# Mutations in a nanobody designed against a Minwuia cupin

The target was a cupin from Minwuia, possibly a single domain of the protein.

Target sequence: MDRNAFEAGLARDGFDNAGVREMPPGCHNDAHAHDFEVRALVLEGHITVACADETRECGPGDVLTMAADREHTEDVGADGLKFIVGRKYG

Starting nanobody (VHH), numbered sequentially: QVQLQESGGGLVQAGGSLRLSCAASGSSISSKLVGWYRQAPGKQREFVAISWGGNTNYAGSVKGRFTISRDNAKNTVYLQMNSLEPEDTAVYYCNVNLVFDEYWGQGTQVTVSA

A model of the two together, with the target as the first chain:
Amino acid sequence: MDRNAFEAGLARDGFDNAGVREMPPGCHNDAHAHDFEVRALVLEGHITVACADETRECGPGDVLTMAADREHTEDVGADGLKFIVGRKYG
Amino acid sequence: QVQLQESGGGLVQAGGSLRLSCAASGSSISSKLVGWYRQAPGKQREFVAISWGGNTNYAGSVKGRFTISRDNAKNTVYLQMNSLEPEDTAVYYCNVNLVFDEYWGQGTQVTVSA
Repeated sequence: MDRNAFEAGLARDGFDNAGVREMPPGCHNDAHAHDFEVRALVLEGHITVACADETRECGPGDVLTMAADREHTEDVGADGLKFIVGRKYG
Repeated sequence: QVQLQESGGGLVQAGGSLRLSCAASGSSISSKLVGWYRQAPGKQREFVAISWGGNTNYAGSVKGRFTISRDNAKNTVYLQMNSLEPEDTAVYYCNVNLVFDEYWGQGTQVTVSA
């Protein structure tokens, strides 16, 4: 997805735009949840996100979504992760 | 949600040492990216140290003098600061970084006098 289109969508749909973030290669976060909805656009690198019934690997240009309160794990690939994150509080 | 509370700041003479603590509550930090940042008056917040998955990284200006560590049983992150210099004067913030979320403490003042 185009970055400008993604960021415009965040604003239209009431998401905060937290800007560009980076995570180091091989970062792992055990199962957790957060009380906000997420939309993220991967700019560089890869991330794998696993829920109880699905696992998704996202690379450059992919959009990842996560519902509020949905438990998941996060694994950053060997090439790290650079992404834009939007958060929407209920 | 994670709440962070820093402590251990204060006034110290150049060449001295301080140990900052950051107690986390609400969630375990054992597998998470944790870090220390600092902000001097009139400057932007800058990176000091991070720890993740058994790895650490330091800003060049503090390498060899500062050590980040953690005690998972106490859900606490530490910053051991040795050989302090006046240029280290700042408010020090601890941070816990998830991929989609981040948490900051309120900061603790460190003042290094010549």

All structures and binding outcomes described here were computed, and none was measured.

## CDR3 and the adjoining CDR1

Round 1 tested D101W in CDR3. Binder Asp101 lay against target Phe36 and hydrogen-bonded through its backbone to target Arg21. With this mutation, the nanobody was predicted to bind more loosely than the incumbent, the best design so far. No reliable pose emerged. A bulky indole may have fitted poorly here, or the negative charge may have been missed near the target's arginines.

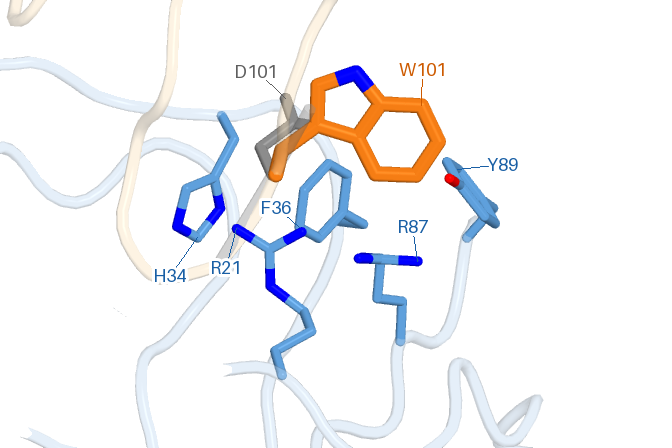
D101W with target Arg21, His34, Phe36, Arg87 and Tyr89; in all close-ups the old side chain is gray, the new one orange and the target's residues blue. Only one of the repeated predictions is pictured each time, with dashes for its possible hydrogen bonds; some don't hold up in repeat predictions, and the text doesn't count them.

Round 2 introduced K32M in CDR1, where Lys32 only grazed target Asn29. The variant brought neither gain nor loss in predicted binding and was not retained. Met32 brushed target His28 and Asn29, suggesting that the lysine's charge had contributed little.

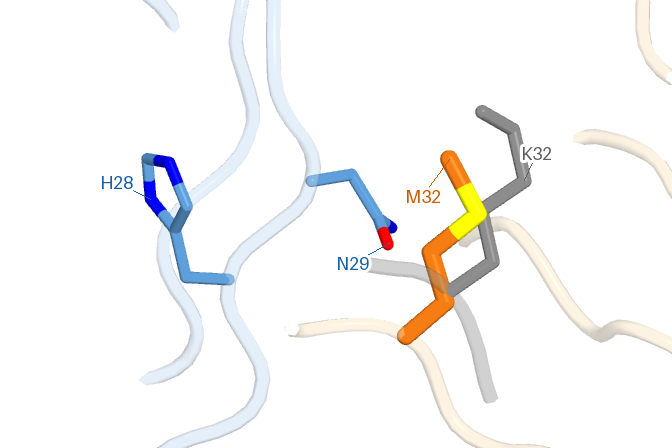
K32M with target His28 and Asn29.

Round 3 tested V99Y. Binder Val99 nestled among target Met23, Ile47, Glu74 and Phe83, with backbone hydrogen bonds to Arg21 and Glu74. The variant was expected to bind more weakly than the incumbent. It could not be placed with confidence, perhaps because a phenol ring was too large for a mostly nonpolar pocket that accommodated valine.

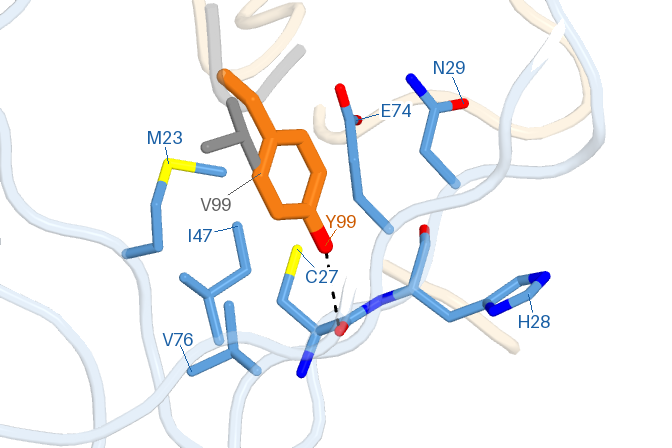
V99Y with target Met23, Asn29, Ile47, Glu74 and nearby residues.

## CDR2 and the surface around target His28 and Asn29

Round 4 made N57E in CDR2, at a residue with no lasting contact with the target. With glutamate in place, the modelled binding was tighter, and the variant became the incumbent. Glu57 also stayed clear of the target, so the contacts did not explain the gain.

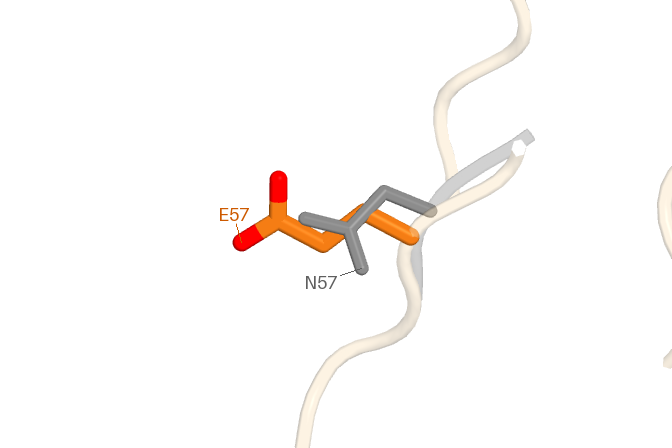
N57E, with no target residue close enough to be drawn.

Round 5 tested L98N. Binder Leu98 rested against target Asn29 and His32, and its backbone hydrogen-bonded to target Arg21. This mutation loosened predicted binding and was discarded. Asn98 kept the backbone bond but lost the packing, which suggested that leucine's nonpolar branches covered this surface better than a polar amide could.

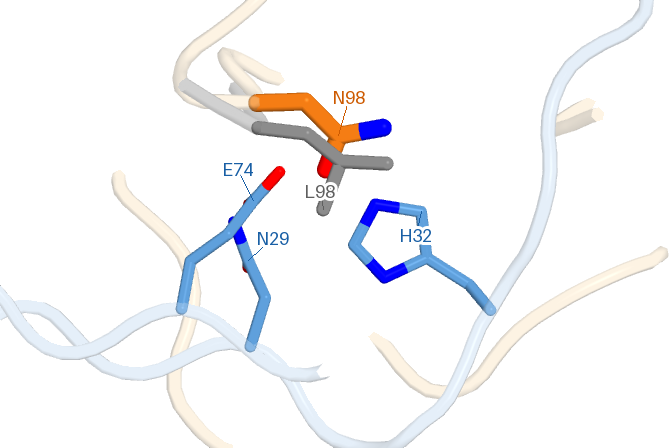
L98N with target Asn29, His32 and Glu74.

Round 6 introduced S31N. In the incumbent, binder Ser31 lay against target His28 and hydrogen-bonded to its backbone. The variant was dropped, as it was computed to bind worse. Asn31 still touched His28, but the hydrogen bond now ran from backbone to backbone. Serine's short hydroxyl may have suited this strand edge better than the longer amide.

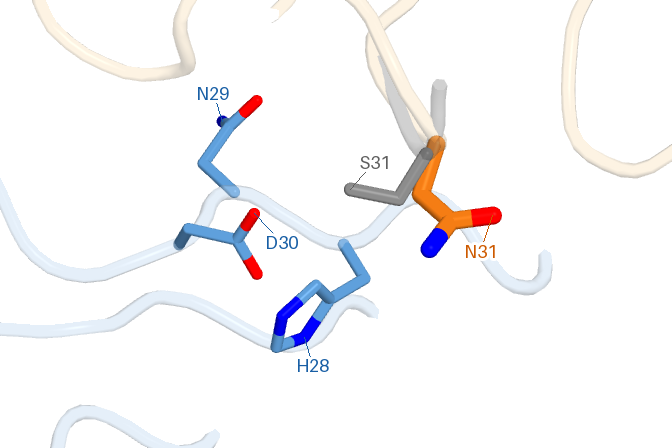
S31N with target His28, Asn29 and Asp30.

## The pockets around CDR3 and their CDR1 neighbours

Round 7 tested V99N, replacing the valine seated among target Met23, Ile47, Glu74 and Phe83. The variant was expected to bind far more weakly than the incumbent. No dependable pose was found. Asparagine is close to valine in size, so the likely cost was burying a polar group among nonpolar side chains.

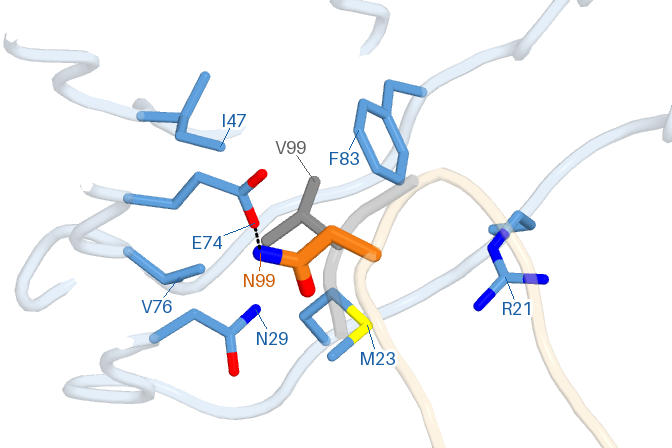
V99N with target Met23, Ile47, Glu74, Phe83 and nearby residues.

Round 8 made V99R at the same enclosed valine. Once arginine was introduced, predicted binding was much looser, and the incumbent stood. The binding mode again became uncertain. Although target Glu74 offered an opposite charge, arginine was probably too long and too polar for the pocket.

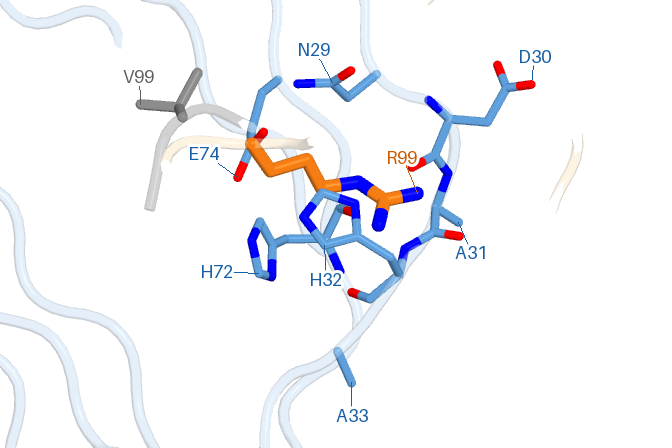
V99R, laid onto the earlier design's pose, with target Asn29, His32, His72, Glu74 and nearby residues.

Round 9 combined V34T in CDR1 with N97Q in CDR3. Binder Val34 had no persistent target contact, whereas Asn97 hydrogen-bonded to target Arg21. The pair was predicted to tighten binding, and both mutations were carried forward. Thr34 remained away from the target, Gln97 only skimmed target Arg21, Glu22, Met23 and Asn29, and binder Ser31 lost its packing against target His28. These contacts offered no clear reason for the gain, and neither mutation could be credited alone.

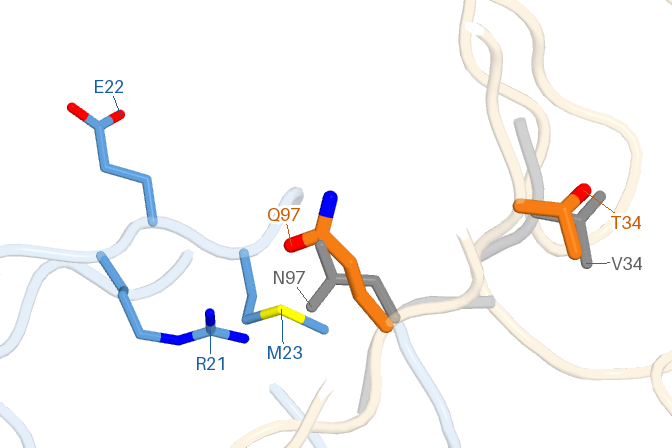
V34T and N97Q with target Arg21, Glu22 and Met23.

Round 10 tested F100Y. Binder Phe100 sat among target Val38, Leu64, Glu74 and Phe83, with a backbone hydrogen bond to Arg87. The variant was rejected, with far worse predicted binding. Tyr100 reached additional target residues, including His34, Phe36 and His72, but its backbone bond to Arg87 was absent. Binder Leu98 also lost its packing against target Asn29 and His32, and binder Val99 lost its backbone bond to target Glu74. The added hydroxyl may have shifted the ring and unsettled the loop.

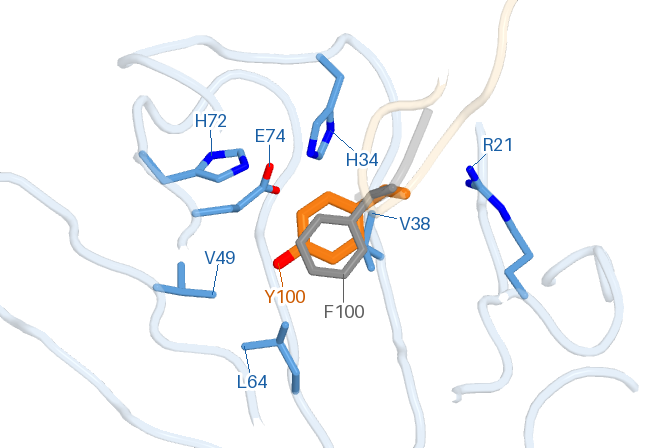
F100Y with target His34, Val38, Leu64, His72, Glu74 and nearby residues.

Round 11 returned to K32M, now alongside Thr34, Glu57 and Gln97. Binder Lys32 still only grazed target Asn29. The variant was expected to bind more tightly than the incumbent and replaced it. Met32 made the same faint contact, but binder Ser31 gained a hydrogen bond to the backbone of target Asp30, Gln97 gained one to target Arg21, and Phe100 met target His34. The benefit therefore appeared indirect and, given the neutral result in round 2, dependent on the surrounding sequence.

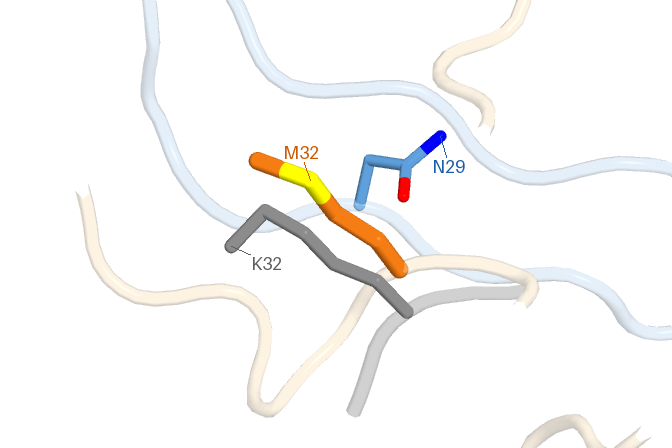
K32M with target Asn29.

Round 12 introduced V99E. Binder Val99 still contacted target Met23, Ile47, Glu74 and Phe83, with a backbone bond to Glu74. With glutamate there, modelled binding was far looser, and valine was kept. The complex had no trustworthy pose. A carboxylate would presumably have been costly to bury in this pocket, especially beside target Glu74.

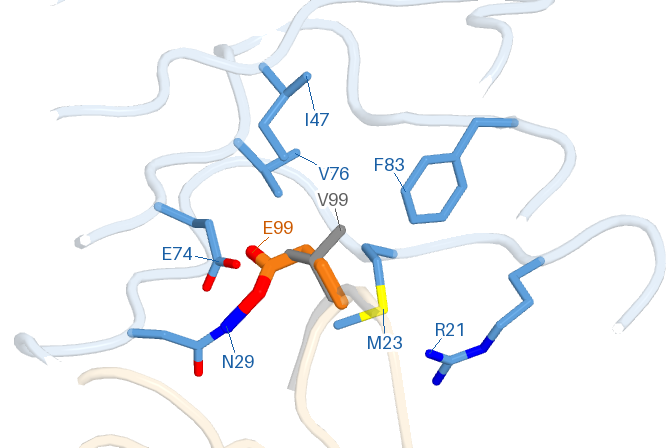
V99E with target Met23, Ile47, Glu74, Phe83 and nearby residues.

## CDR1 against target Met23 to Asp30

Round 13 tested L33Y, where binder Leu33 leaned against target Met23 and Pro24. This mutation was predicted to loosen binding greatly and was set aside. Tyr33 touched the same residues, but binder Trp52 lost contact with target Cys27, Gln97 lost its bond to target Arg21, and Phe100 parted from target His34. The larger ring may have propped the two surfaces apart.

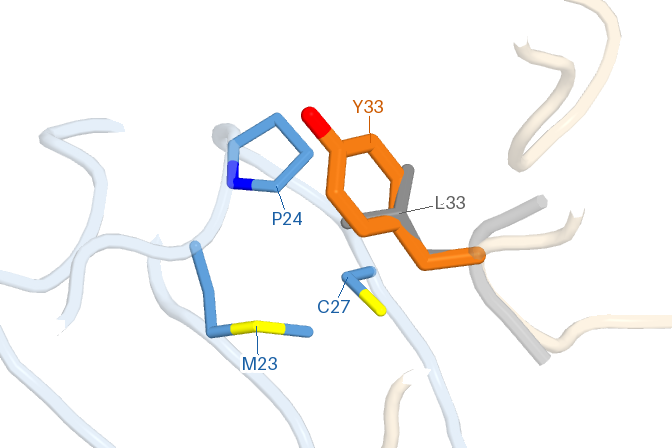
L33Y with target Met23, Pro24 and Cys27.

Round 14 made S31G. Binder Ser31 now lay against target Asn29 and Asp30 and hydrogen-bonded to the Asp30 backbone. The variant bound worse in the prediction and was dropped. Gly31 merely brushed target His28, and the links from binder Gln97 to target Arg21 and from Phe100 to target His34 disappeared. Together with S31N, this suggested a preference for a small side chain able to form a hydrogen bond.

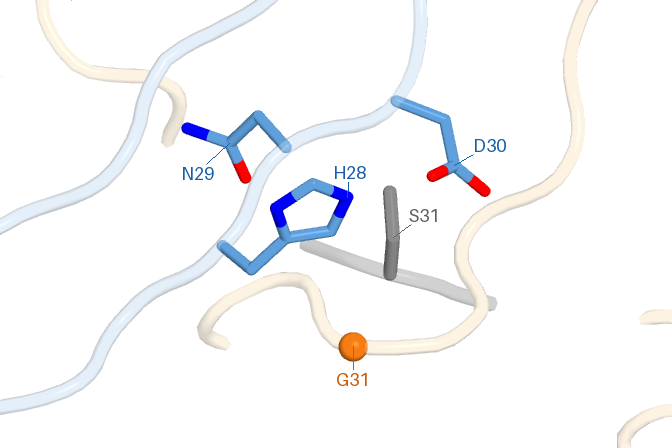
S31G with target His28, Asn29 and Asp30.

## CDR3 and CDR2 side chains facing the target

Round 15 revisited F100Y in the Met32 background. Binder Phe100 contacted target His34, Val38, Leu64, Glu74, Phe83 and Val85, with its backbone bonded to Arg87. The variant was expected to bind far more weakly than the incumbent. Tyr100 kept the Arg87 bond and reached target Phe36 and His72, but left Phe83. Binder Asp101 gained a salt bridge to target Arg87, while binder Val99 exchanged its backbone bond to target Glu74 for one to Asn29. As in round 10, the new contacts apparently did not make up for a disturbed loop.

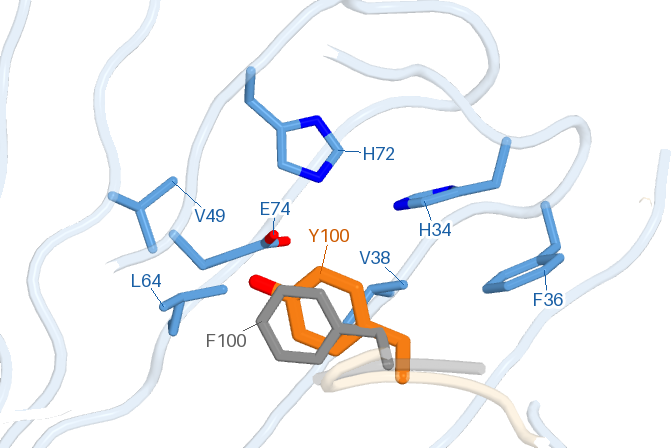
F100Y with target His34, Phe36, Val38, Leu64, His72, Glu74 and Val49.

Round 16 tested F100D, replacing the same ring among target Val38, Leu64, Phe83 and Val85. Once aspartate was in place, predicted binding was looser, though by less than with tyrosine, and Phe100 was retained. Asp100 hydrogen-bonded to target His32, His34 and His72, but gave up most of the nonpolar packing and sat near the like charge of target Glu74. Binder Val99 and Asp101 changed partners as in round 15, and Ser31 gained a backbone bond to target Asn29. The histidine bonds may have partly offset the loss of the ring.

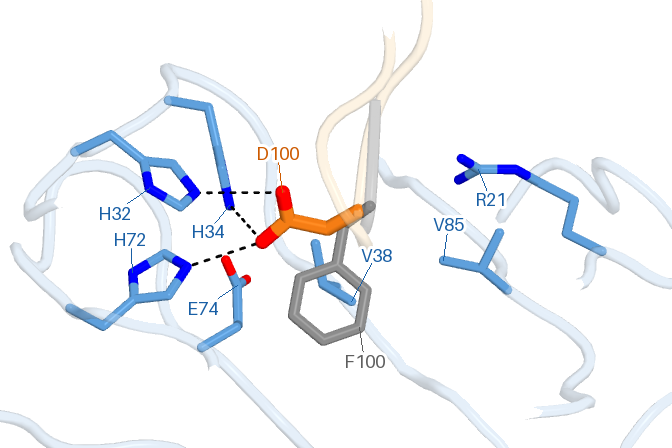
F100D with target His32, His34, Val38, His72, Glu74 and nearby residues.

Round 17 introduced E102Q, where binder Glu102 formed a salt bridge with target Arg21. The mutant was predicted to bind about as well as the incumbent, which stayed in place. Gln102 still lay against Arg21, and binder Leu98 took over the contact with target His34 from Phe100. The salt bridge thus appeared dispensable.

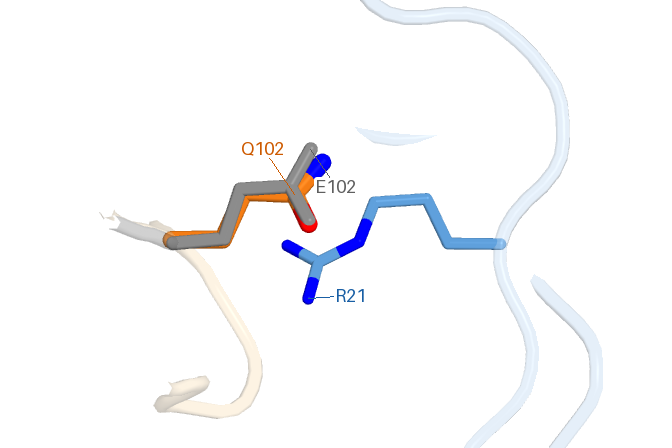
E102Q with target Arg21.

Round 18 tested F100I, again at the ring enclosed by target His34, Val38, Leu64, Glu74, Phe83 and Val85. The variant was discarded, its computed binding being far worse. It gave no convincing pose. Hydrophobicity alone was apparently insufficient, as a short, branched side chain probably could not fill the space taken by a flat ring.

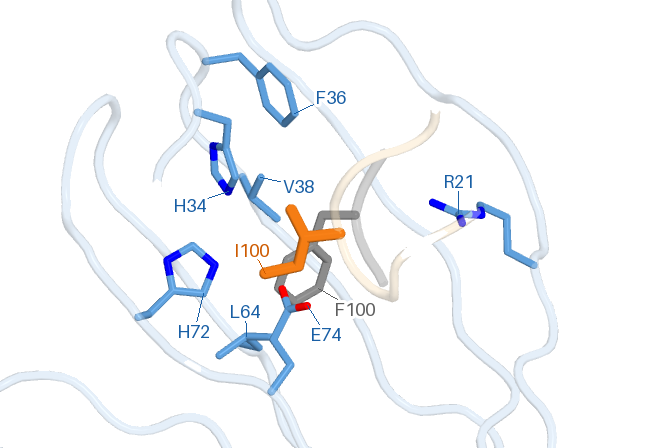
F100I with target His34, Phe36, Val38, Leu64, Glu74 and nearby residues.

Round 19 combined W52R in CDR2 with Q97I in CDR3. Binder Trp52 covered target Pro24 and Cys27 and hydrogen-bonded to the Pro25 backbone, while Gln97 hydrogen-bonded to target Arg21. The variant was expected to bind far more weakly than the incumbent. Arg52 only grazed Pro24, and Ile97 lay against target Met23 without the Arg21 bond. Binder Leu33 lost contact with Met23, and Phe100 with target His34. Losing either the indole's broad face or the amide could have been responsible, since the mutations were not tested separately.

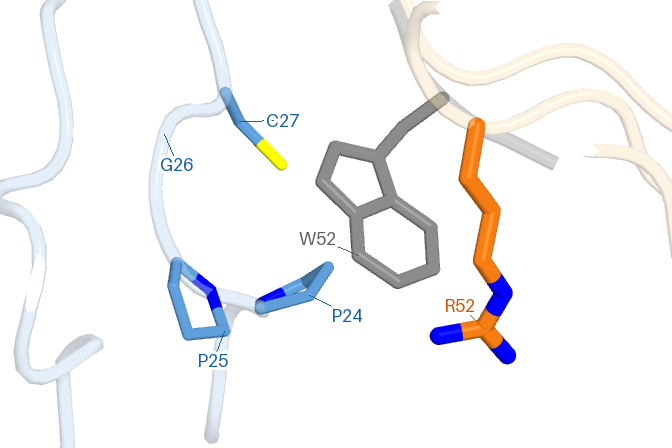
W52R with target Pro24, Pro25, Gly26 and Cys27.

## The resulting interface

The best design was the round 11 variant, carrying K32M, V34T, N57E and N97Q. It was predicted to bind far better than the starting nanobody, with moderate confidence in the modelled interface.

Final sequence: QVQLQESGGGLVQAGGSLRLSCAASGSSISSMLTGWYRQAPGKQREFVAISWGGNTEYAGSVKGRFTISRDNAKNTVYLQMNSLEPEDTAVYYCNVQLVFDEYWGQGTQVTVSA

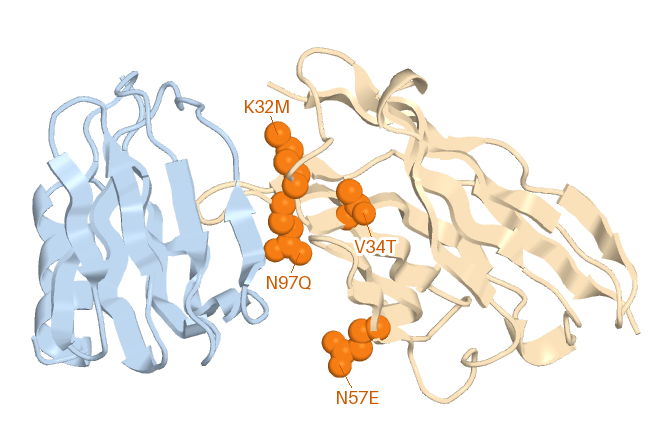
The whole final complex, with the target pale blue, the binder pale orange and the side chains that differ from the start as orange spheres.

The predictions favored a CDR3 anchored by a small nonpolar valine at binder position 99, among target Met23, Ile47 and Phe83, and a phenylalanine at 100, against target Val38, Leu64, Phe83 and Val85. Leucine at 98 was preferred to asparagine beside target Asn29 and His32, and aspartate at 101 to tryptophan beside target Phe36. Outside CDR3, they favored a small hydrogen-bonding serine at 31 and a compact leucine at 33 against target Met23 and Pro24. Trp52 and Gln97 were supported only jointly, and position 102 accepted glutamate or glutamine. The predicted gains came from the periphery, through Glu57, Thr34 with Gln97, and then Met32.

The predictions argued against polar, charged or bulky residues at 99, tyrosine, isoleucine or aspartate at 100, a large ring at 33 or 101, and glycine or asparagine at 31. They favored keeping the fit of the central side chains over adding contacts that disturbed it.